A methionine on a helix of the target sits in the middle of the site, its flexible, greasy side chain surrounded by binder residues. The target is a dinitrogenase iron-molybdenum cofactor biosynthesis domain-containing protein from Thermoplasmata, and the binder is a 72-residue, three-helix minibinder. All structures and binding effects here are model predictions, so experiments might disagree.

Target: MKVCIPCESPGGPDAAIATPFEETGVLDYYDVHPDGMFEHTSQMRNCGEATCSDPVDAIVGRKVEVVIVTSLSPSSLMRFHNEGVKVLVTDNPSVRATLDLLASGKLQELTMDRFAELGNNKR

Starting binder: NAELDRIWRRLVRAADTDAEAFEATFNELDRAYTRLDRAGRASPSWRRFMRRNRRGLRKLVKLLRDIADANN

Computed backbone of the complex, before any changes:
């Protein structure tokens, strides 16, 4: 399973996941195997603000199956869904802990319906 | 479907900034999809996407409208 985890610089499994997704400093890419093992395959540095590069375009261009976020804007979610990238949500800011949750099947997909429901609760 | 793709791009652009435009553009998407689906011209990917997301998109229209109303 090819996964992108947008995170704070310098990235890697010991980093915190970007909050929100659009302010990501680094795009880390992993191969996650059914047995729970993962390999960090590549990294792309981002300058943090949307003015440097569009992280959605970068992730879509890498043809990953999944992106994992803590939160993101409605437009980013819509763009991922339209491009066929699955968005999973994590409550844990740790990349390593989140990879473990992914391998255990415990991360929920963030659908449009789920996003709207959560937005109503947080508003 | 190029028509649906063009409408979708406008919908995405409105999502963060303009709840009224988002609602109007969603209604345009919904009408265009219904017309194409009725004519048998909606692509399999657009049929699957709308089946999964049409209700969620309607809820998103309401959420964005409610947020905009609260900020005024």
């Amino acid at each position: 399973m090819k996964v992108c985890i947008p995170c704070e610089s310098p990235g890697g499994p010991d980093a915190a996941i970007a909050t929100p997704f659009e302010e990501t400093g680094v795009l880390d890419y992993y191969d996650v195997h059914p047995d729970g093992m993962f390999e960090h395959t590549s990294q792309m540095r981002n300058c943090g603000e949307a003015t440097c590069s569009d992280p959605v375009d970068a992730i879509v261009g890498r043809k990953v199956e999944v992106v994992i976020v803590t939160s993101l804007s409605p437009s980013s979610l819509m763009r991922f869904h339209n491009e066929g990238v699955k968005v999973l949500v994590t409550d844990n800011p740790s990349v390593r802990a989140t990879l473990d949750l992914l391998a255990s099947g415990k991360l929920q997909e963030l659908t449009m319906d789920r996003f709207a429901e959560l937005g109503n609760n947080k508003r | 479907n190029a028509e649906l793709d063009r409408i979708w791009r406008r919908l995405v652009r409105a999502a963060d900034t303009d709840a009224e435009a988002f609602e109007a553009t969603f209604n345009e998407l919904d009408r265009a999809y219904t017309r194409l689906d009725r004519a048998g011209r909606a692509s399999p990917s657009w049929r699957r996407f709308m089946r999964r997301n049409r209700r969620g998109l309607r809820k998103l229209v309401k959420l964005l409208r409610d947020i905009a109303d609260a900020n005024n």

That methionine is the target's M78. Substitutions always refer to the binder, and each candidate is made from the parent sequence, the best design so far.

## Candidate 1

The N53->G, L60->I, I67->L variant is predicted to bind the target worse. On helix 3, glycine gives up N53's packing against the target's M112, while I60 meets M112 instead of M78 and F115. Position 67 stays off the interface. Glycine may also loosen the helix, but the effects can't be separated.

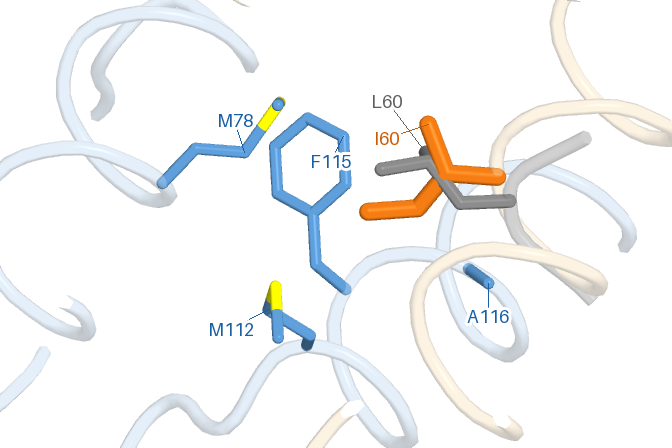
L60->I near target M78, M112 and F115, with the old side chain gray, the new one orange and target residues blue. Only one of the repeated predictions is pictured each time, with dashes for its possible hydrogen bonds; only those that persist from model to model count as bonds in the text.

## Candidate 2

F49->L with N53->Y is predicted to reduce affinity. Position 49 moves from the target's H81 to N82, and Y53 hydrogen-bonds to H81 while keeping M112. Binder L60 loses M78. The new bond apparently doesn't compensate for the altered packing.

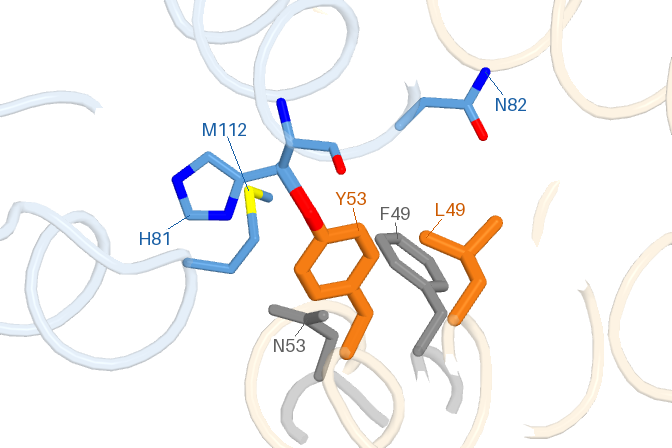
N53->Y and F49->L near target H81, N82 and M112.

## Candidate 3

In the model, the W8->F, T34->D, R41->G form performs on a par with the parent sequence. On helix 1, F8 touches the target's M78 and N82 just as tryptophan does, suggesting a smaller ring suffices. Positions 34 and 41 make no lasting contact.

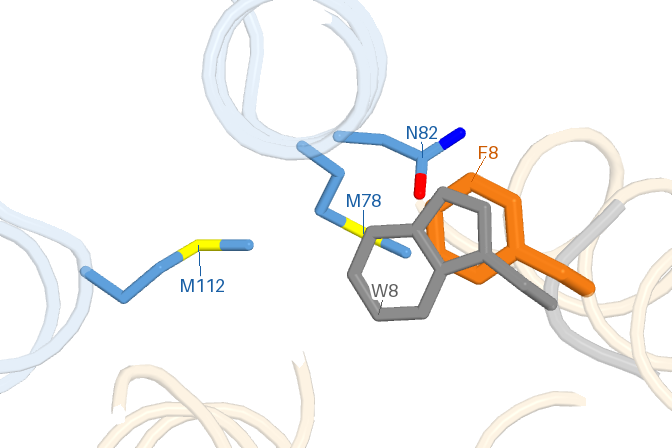
W8->F near target M78, N82 and M112.

## Candidate 4

Versus the parent sequence, D16->R, F49->L, L63->D is predicted to bind far worse. No reliable pose emerges, so I can only reason from the old contacts. Loop residue D16 hydrogen-bonds to the target's S75, including its backbone, a job arginine is poorly suited to. Aspartate puts charge where L63 rests on target G119 and N120.

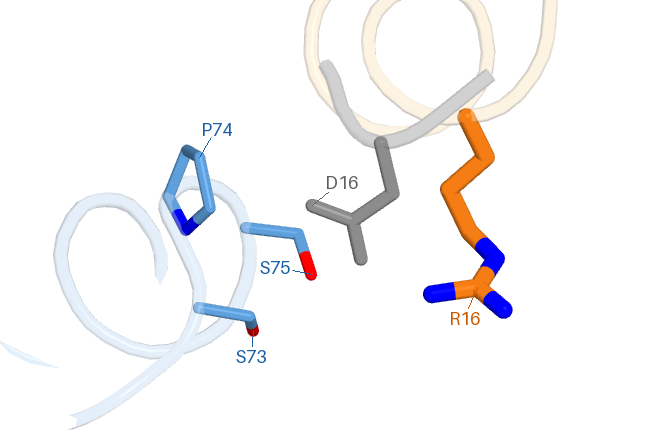
D16->R laid onto the earlier pose, near target S73, P74 and S75.

## Candidate 5

For Y33->S with L60->I, the predicted outcome is a gain of affinity. Position 33 is off the interface. I60 trades the target's M78 for M112 and keeps F115, while binder L57 picks up M78. The branched side chain may fit this hydrophobic patch well, although it also appears in the lower-ranked candidate 1. This becomes the parent sequence.

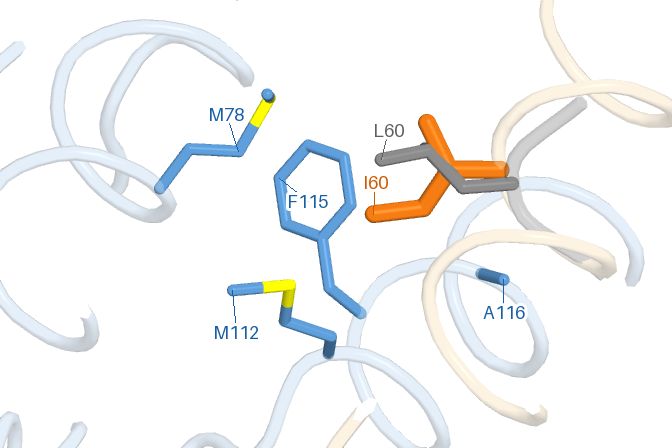
L60->I near target M78, M112 and F115.

## Candidate 6

Here's my read on L11->R with A15->L: a large predicted loss in affinity. The model can't place this binder with confidence. In the parent, helix 1 sets L11 against the target's M78 and A15 against P74 and S75. Charge beside the methionine, crowding at position 15, or both could be responsible.

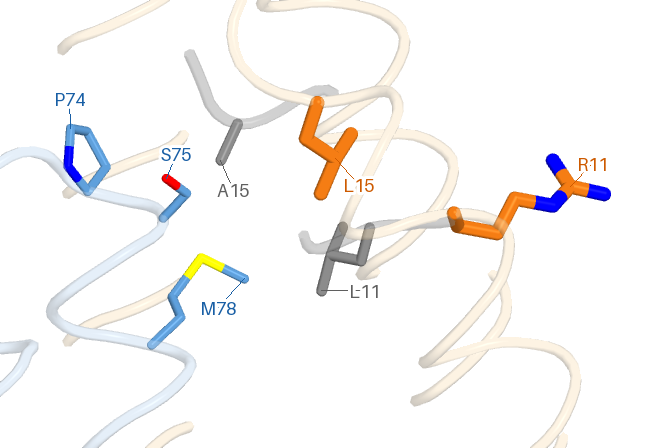
A15->L and L11->R laid onto the earlier pose, near target P74, S75 and M78.

## Candidate 7

The V12->F, F22->L, L57->F variant is expected to bind far worse, and its pose is uncertain. All three original residues, one from each helix, touch the target's M78. Enlarging two and shrinking the other plausibly spoils the pocket around it, even though everything stays hydrophobic.

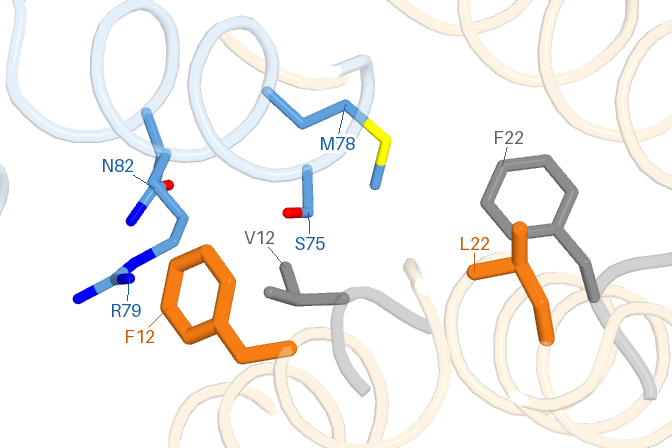
V12->F and F22->L near target S75, M78, R79 and N82.

## Candidate 8

W8->F with I60->L comes out as affinity-reducing in the prediction. F8 keeps the target's M78 and N82. L60 keeps F115 but swaps M112 for P74, which binder A15 loses. Since candidate 3 tolerates F8, I suspect the return to leucine.

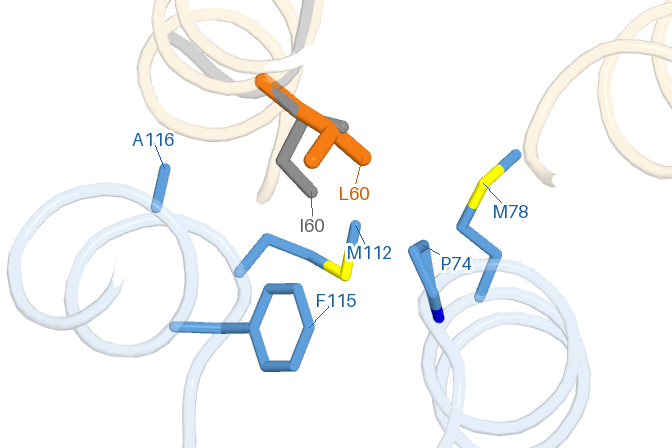
I60->L near target P74, M112 and F115.

## Candidate 9

The A24->R, T34->N, K59->A form is expected to outperform the parent sequence, and it is carried forward. Positions 24 and 34 don't engage the target. On helix 3, K59's salt bridges to target D113 and E117 disappear, but binder G56's backbone now hydrogen-bonds to D113 and L63 reaches F115. Exposed salt bridges are often worth little, and alanine may let the helix settle closer.

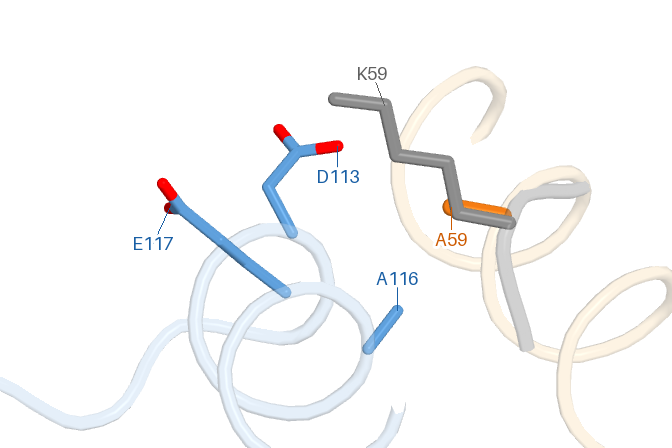
K59->A near target D113, A116 and E117.

## Candidate 10

Compared with the parent sequence, V12->S, F49->I, L63->H is modelled as binding far worse, with no trustworthy pose. The parent's V12 lies on target S75 and R79, F49 on H81, N82 and M112, and L63 on F115, G119 and N120. Adding polarity and removing a ring could weaken all these patches.

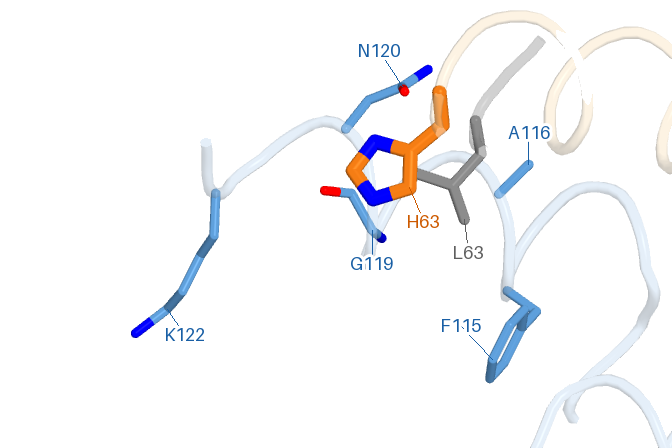
L63->H near target F115, G119 and N120.

## Candidate 11

For D16->E, W46->Y, L57->D, the prediction is a large loss of affinity, without a dependable pose. W46 only grazes the target's N82. Glutamate may overshoot S75, but my main suspect is D57, which puts charge where leucine packs on target M78 and M112.

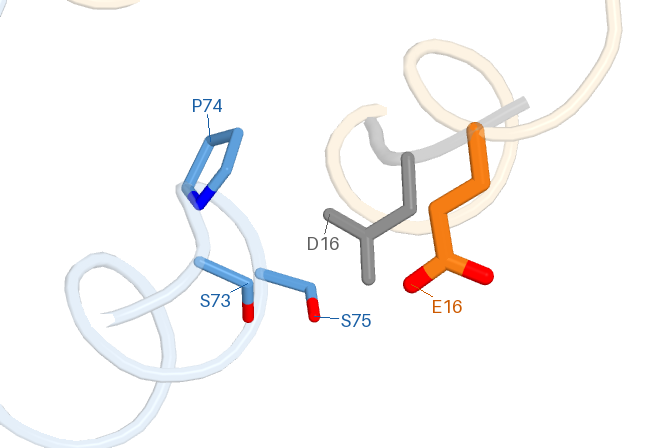
D16->E laid onto the earlier pose, near target S73, P74 and S75.

## Candidate 12

My read on L11->D, F22->H, F49->L is a large drop in predicted affinity. The model finds no convincing placement. L11 and F22 both cover the target's M78, which offers little to a charged or polar replacement, and position 49 loses its ring beside target H81.

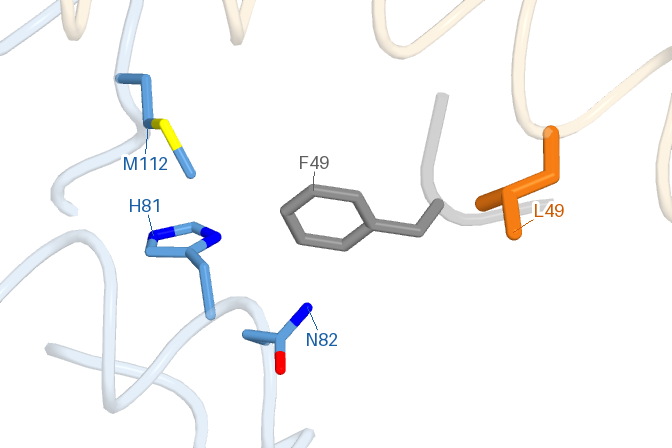
F49->L laid onto the earlier pose, near target H81, N82 and M112.

## Candidate 13

The L11->Y, L57->Y, L63->M variant is predicted to bind far worse, and its pose is unresolved. Tyrosines add bulk and hydroxyls where two leucines meet the target's M78, which may overfill the pocket. The effect of M63, at a position facing target F115, can't be separated.

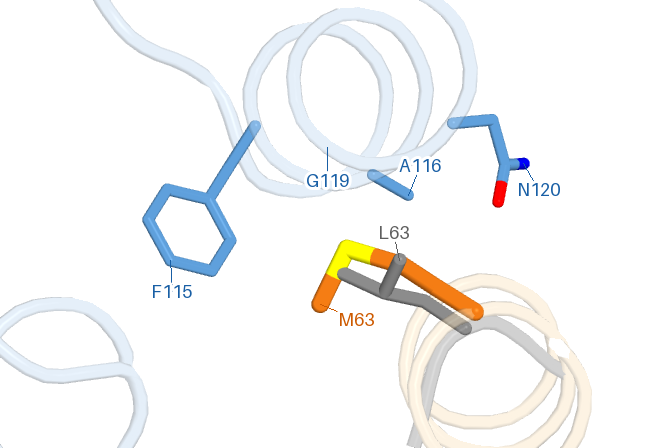
L63->M near target F115, G119 and N120.

## Candidate 14

W8->F, P44->R, L64->Q is predicted to enhance affinity, making it the new parent sequence. F8 retains the target's M78 and N82, position 44 stays clear, and 64 still just brushes P74. Binder A15 shifts from P74 to M78, and D16 adds a hydrogen bond to target S73. These small adjustments may help, but no single substitution earns the credit.

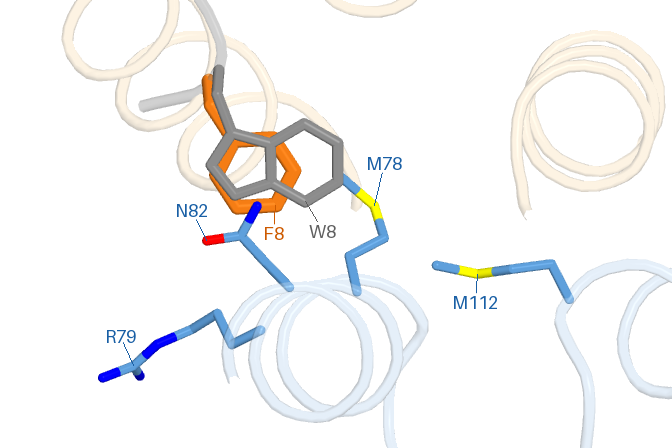
W8->F near target M78, R79 and N82.

## Candidate 15

The E20->R, N27->D, D69->E form is computed to be level with the parent sequence. Positions 20 and 27 on helix 2 and 69 on helix 3 have no stable target contact before or after, which likely explains it.

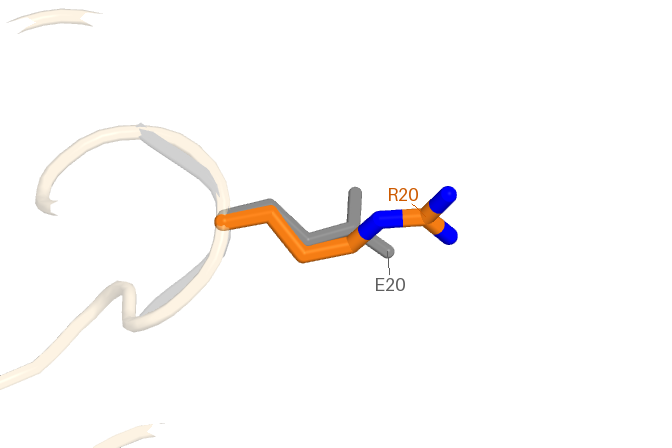
E20->R, with no target residue close enough to draw.

## Candidate 16

Versus the parent sequence, E20->R, N27->D, R51->H is predicted to bind about equally well. Position 51 on helix 3 also stays out of contact, so these charge changes probably go unnoticed by the target.

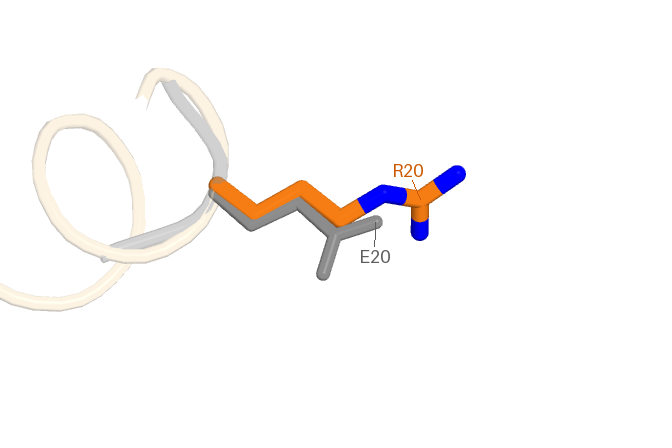
E20->R, with no target residue near enough to show.

## Candidate 17

For F8->Y, F22->L, N53->D, the predicted result is a large loss of affinity. Y8 keeps its packing and adds a hydrogen bond to the target's M78 backbone. However, L22 no longer reaches M78, D53 only skims H81 and M112, and binder F49 loses H81. The lost packing seems to outweigh both that bond and binder V12's new contact with M78.

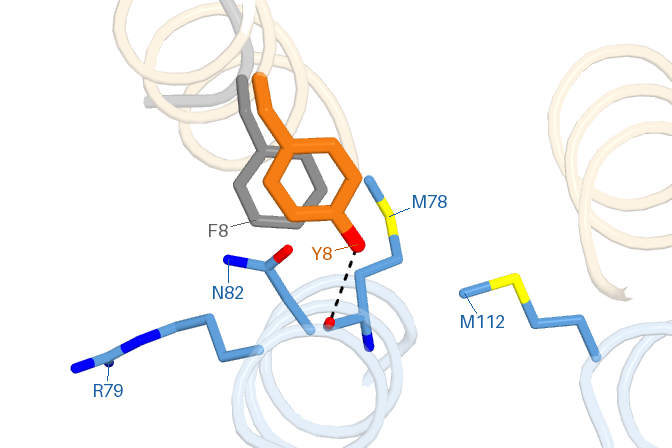
F8->Y near target M78, R79 and N82.

## What the target wants

The best design is candidate 14, predicted to bind far better than the start, with a confidently modelled interface. It carries W8->F, A24->R, Y33->S, T34->N, P44->R, K59->A, L60->I and L64->Q.

Final binder: NAELDRIFRRLVRAADTDAEAFERTFNELDRASNRLDRAGRASRSWRRFMRRNRRGLRAIVKLQRDIADANN

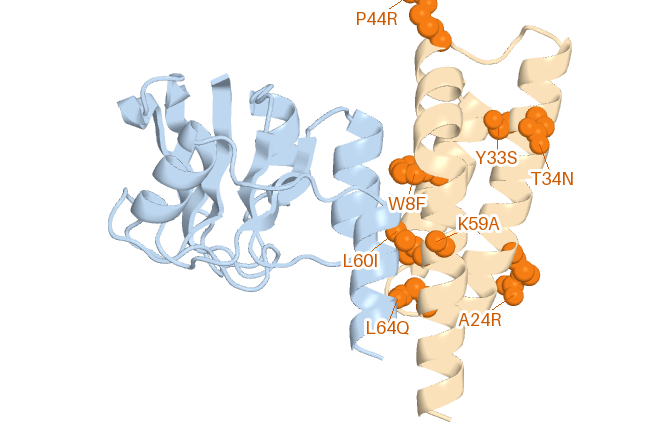
The final complex, with the target pale blue, the binder pale orange and side chains that differ from the start as orange spheres.

The predictions favor a snug hydrophobic pocket around the target's M78, built from binder F8, L11, A15, F22 and L57, with V12 alongside on target R79. On helix 3, they favor aromatic F49 against target H81 and N82, N53 against M112, branched I60 against M112 and F115, and L63 against F115, G119 and N120.

Polar contacts sit around the rim. The binder's short, acidic D16 hydrogen-bonds to target S73 and S75, its G56 backbone and R55 engage D113, and its D66 pairs with R123. Lysine at 59 appears dispensable.

Since substitutions always come in groups, individual preferences remain inferences. Still, the predictions argue against charge or extra bulk at 11 and 57, losing the rings at 22 and 49, replacing D16 or L63, and trading packing for an extra hydrogen bond.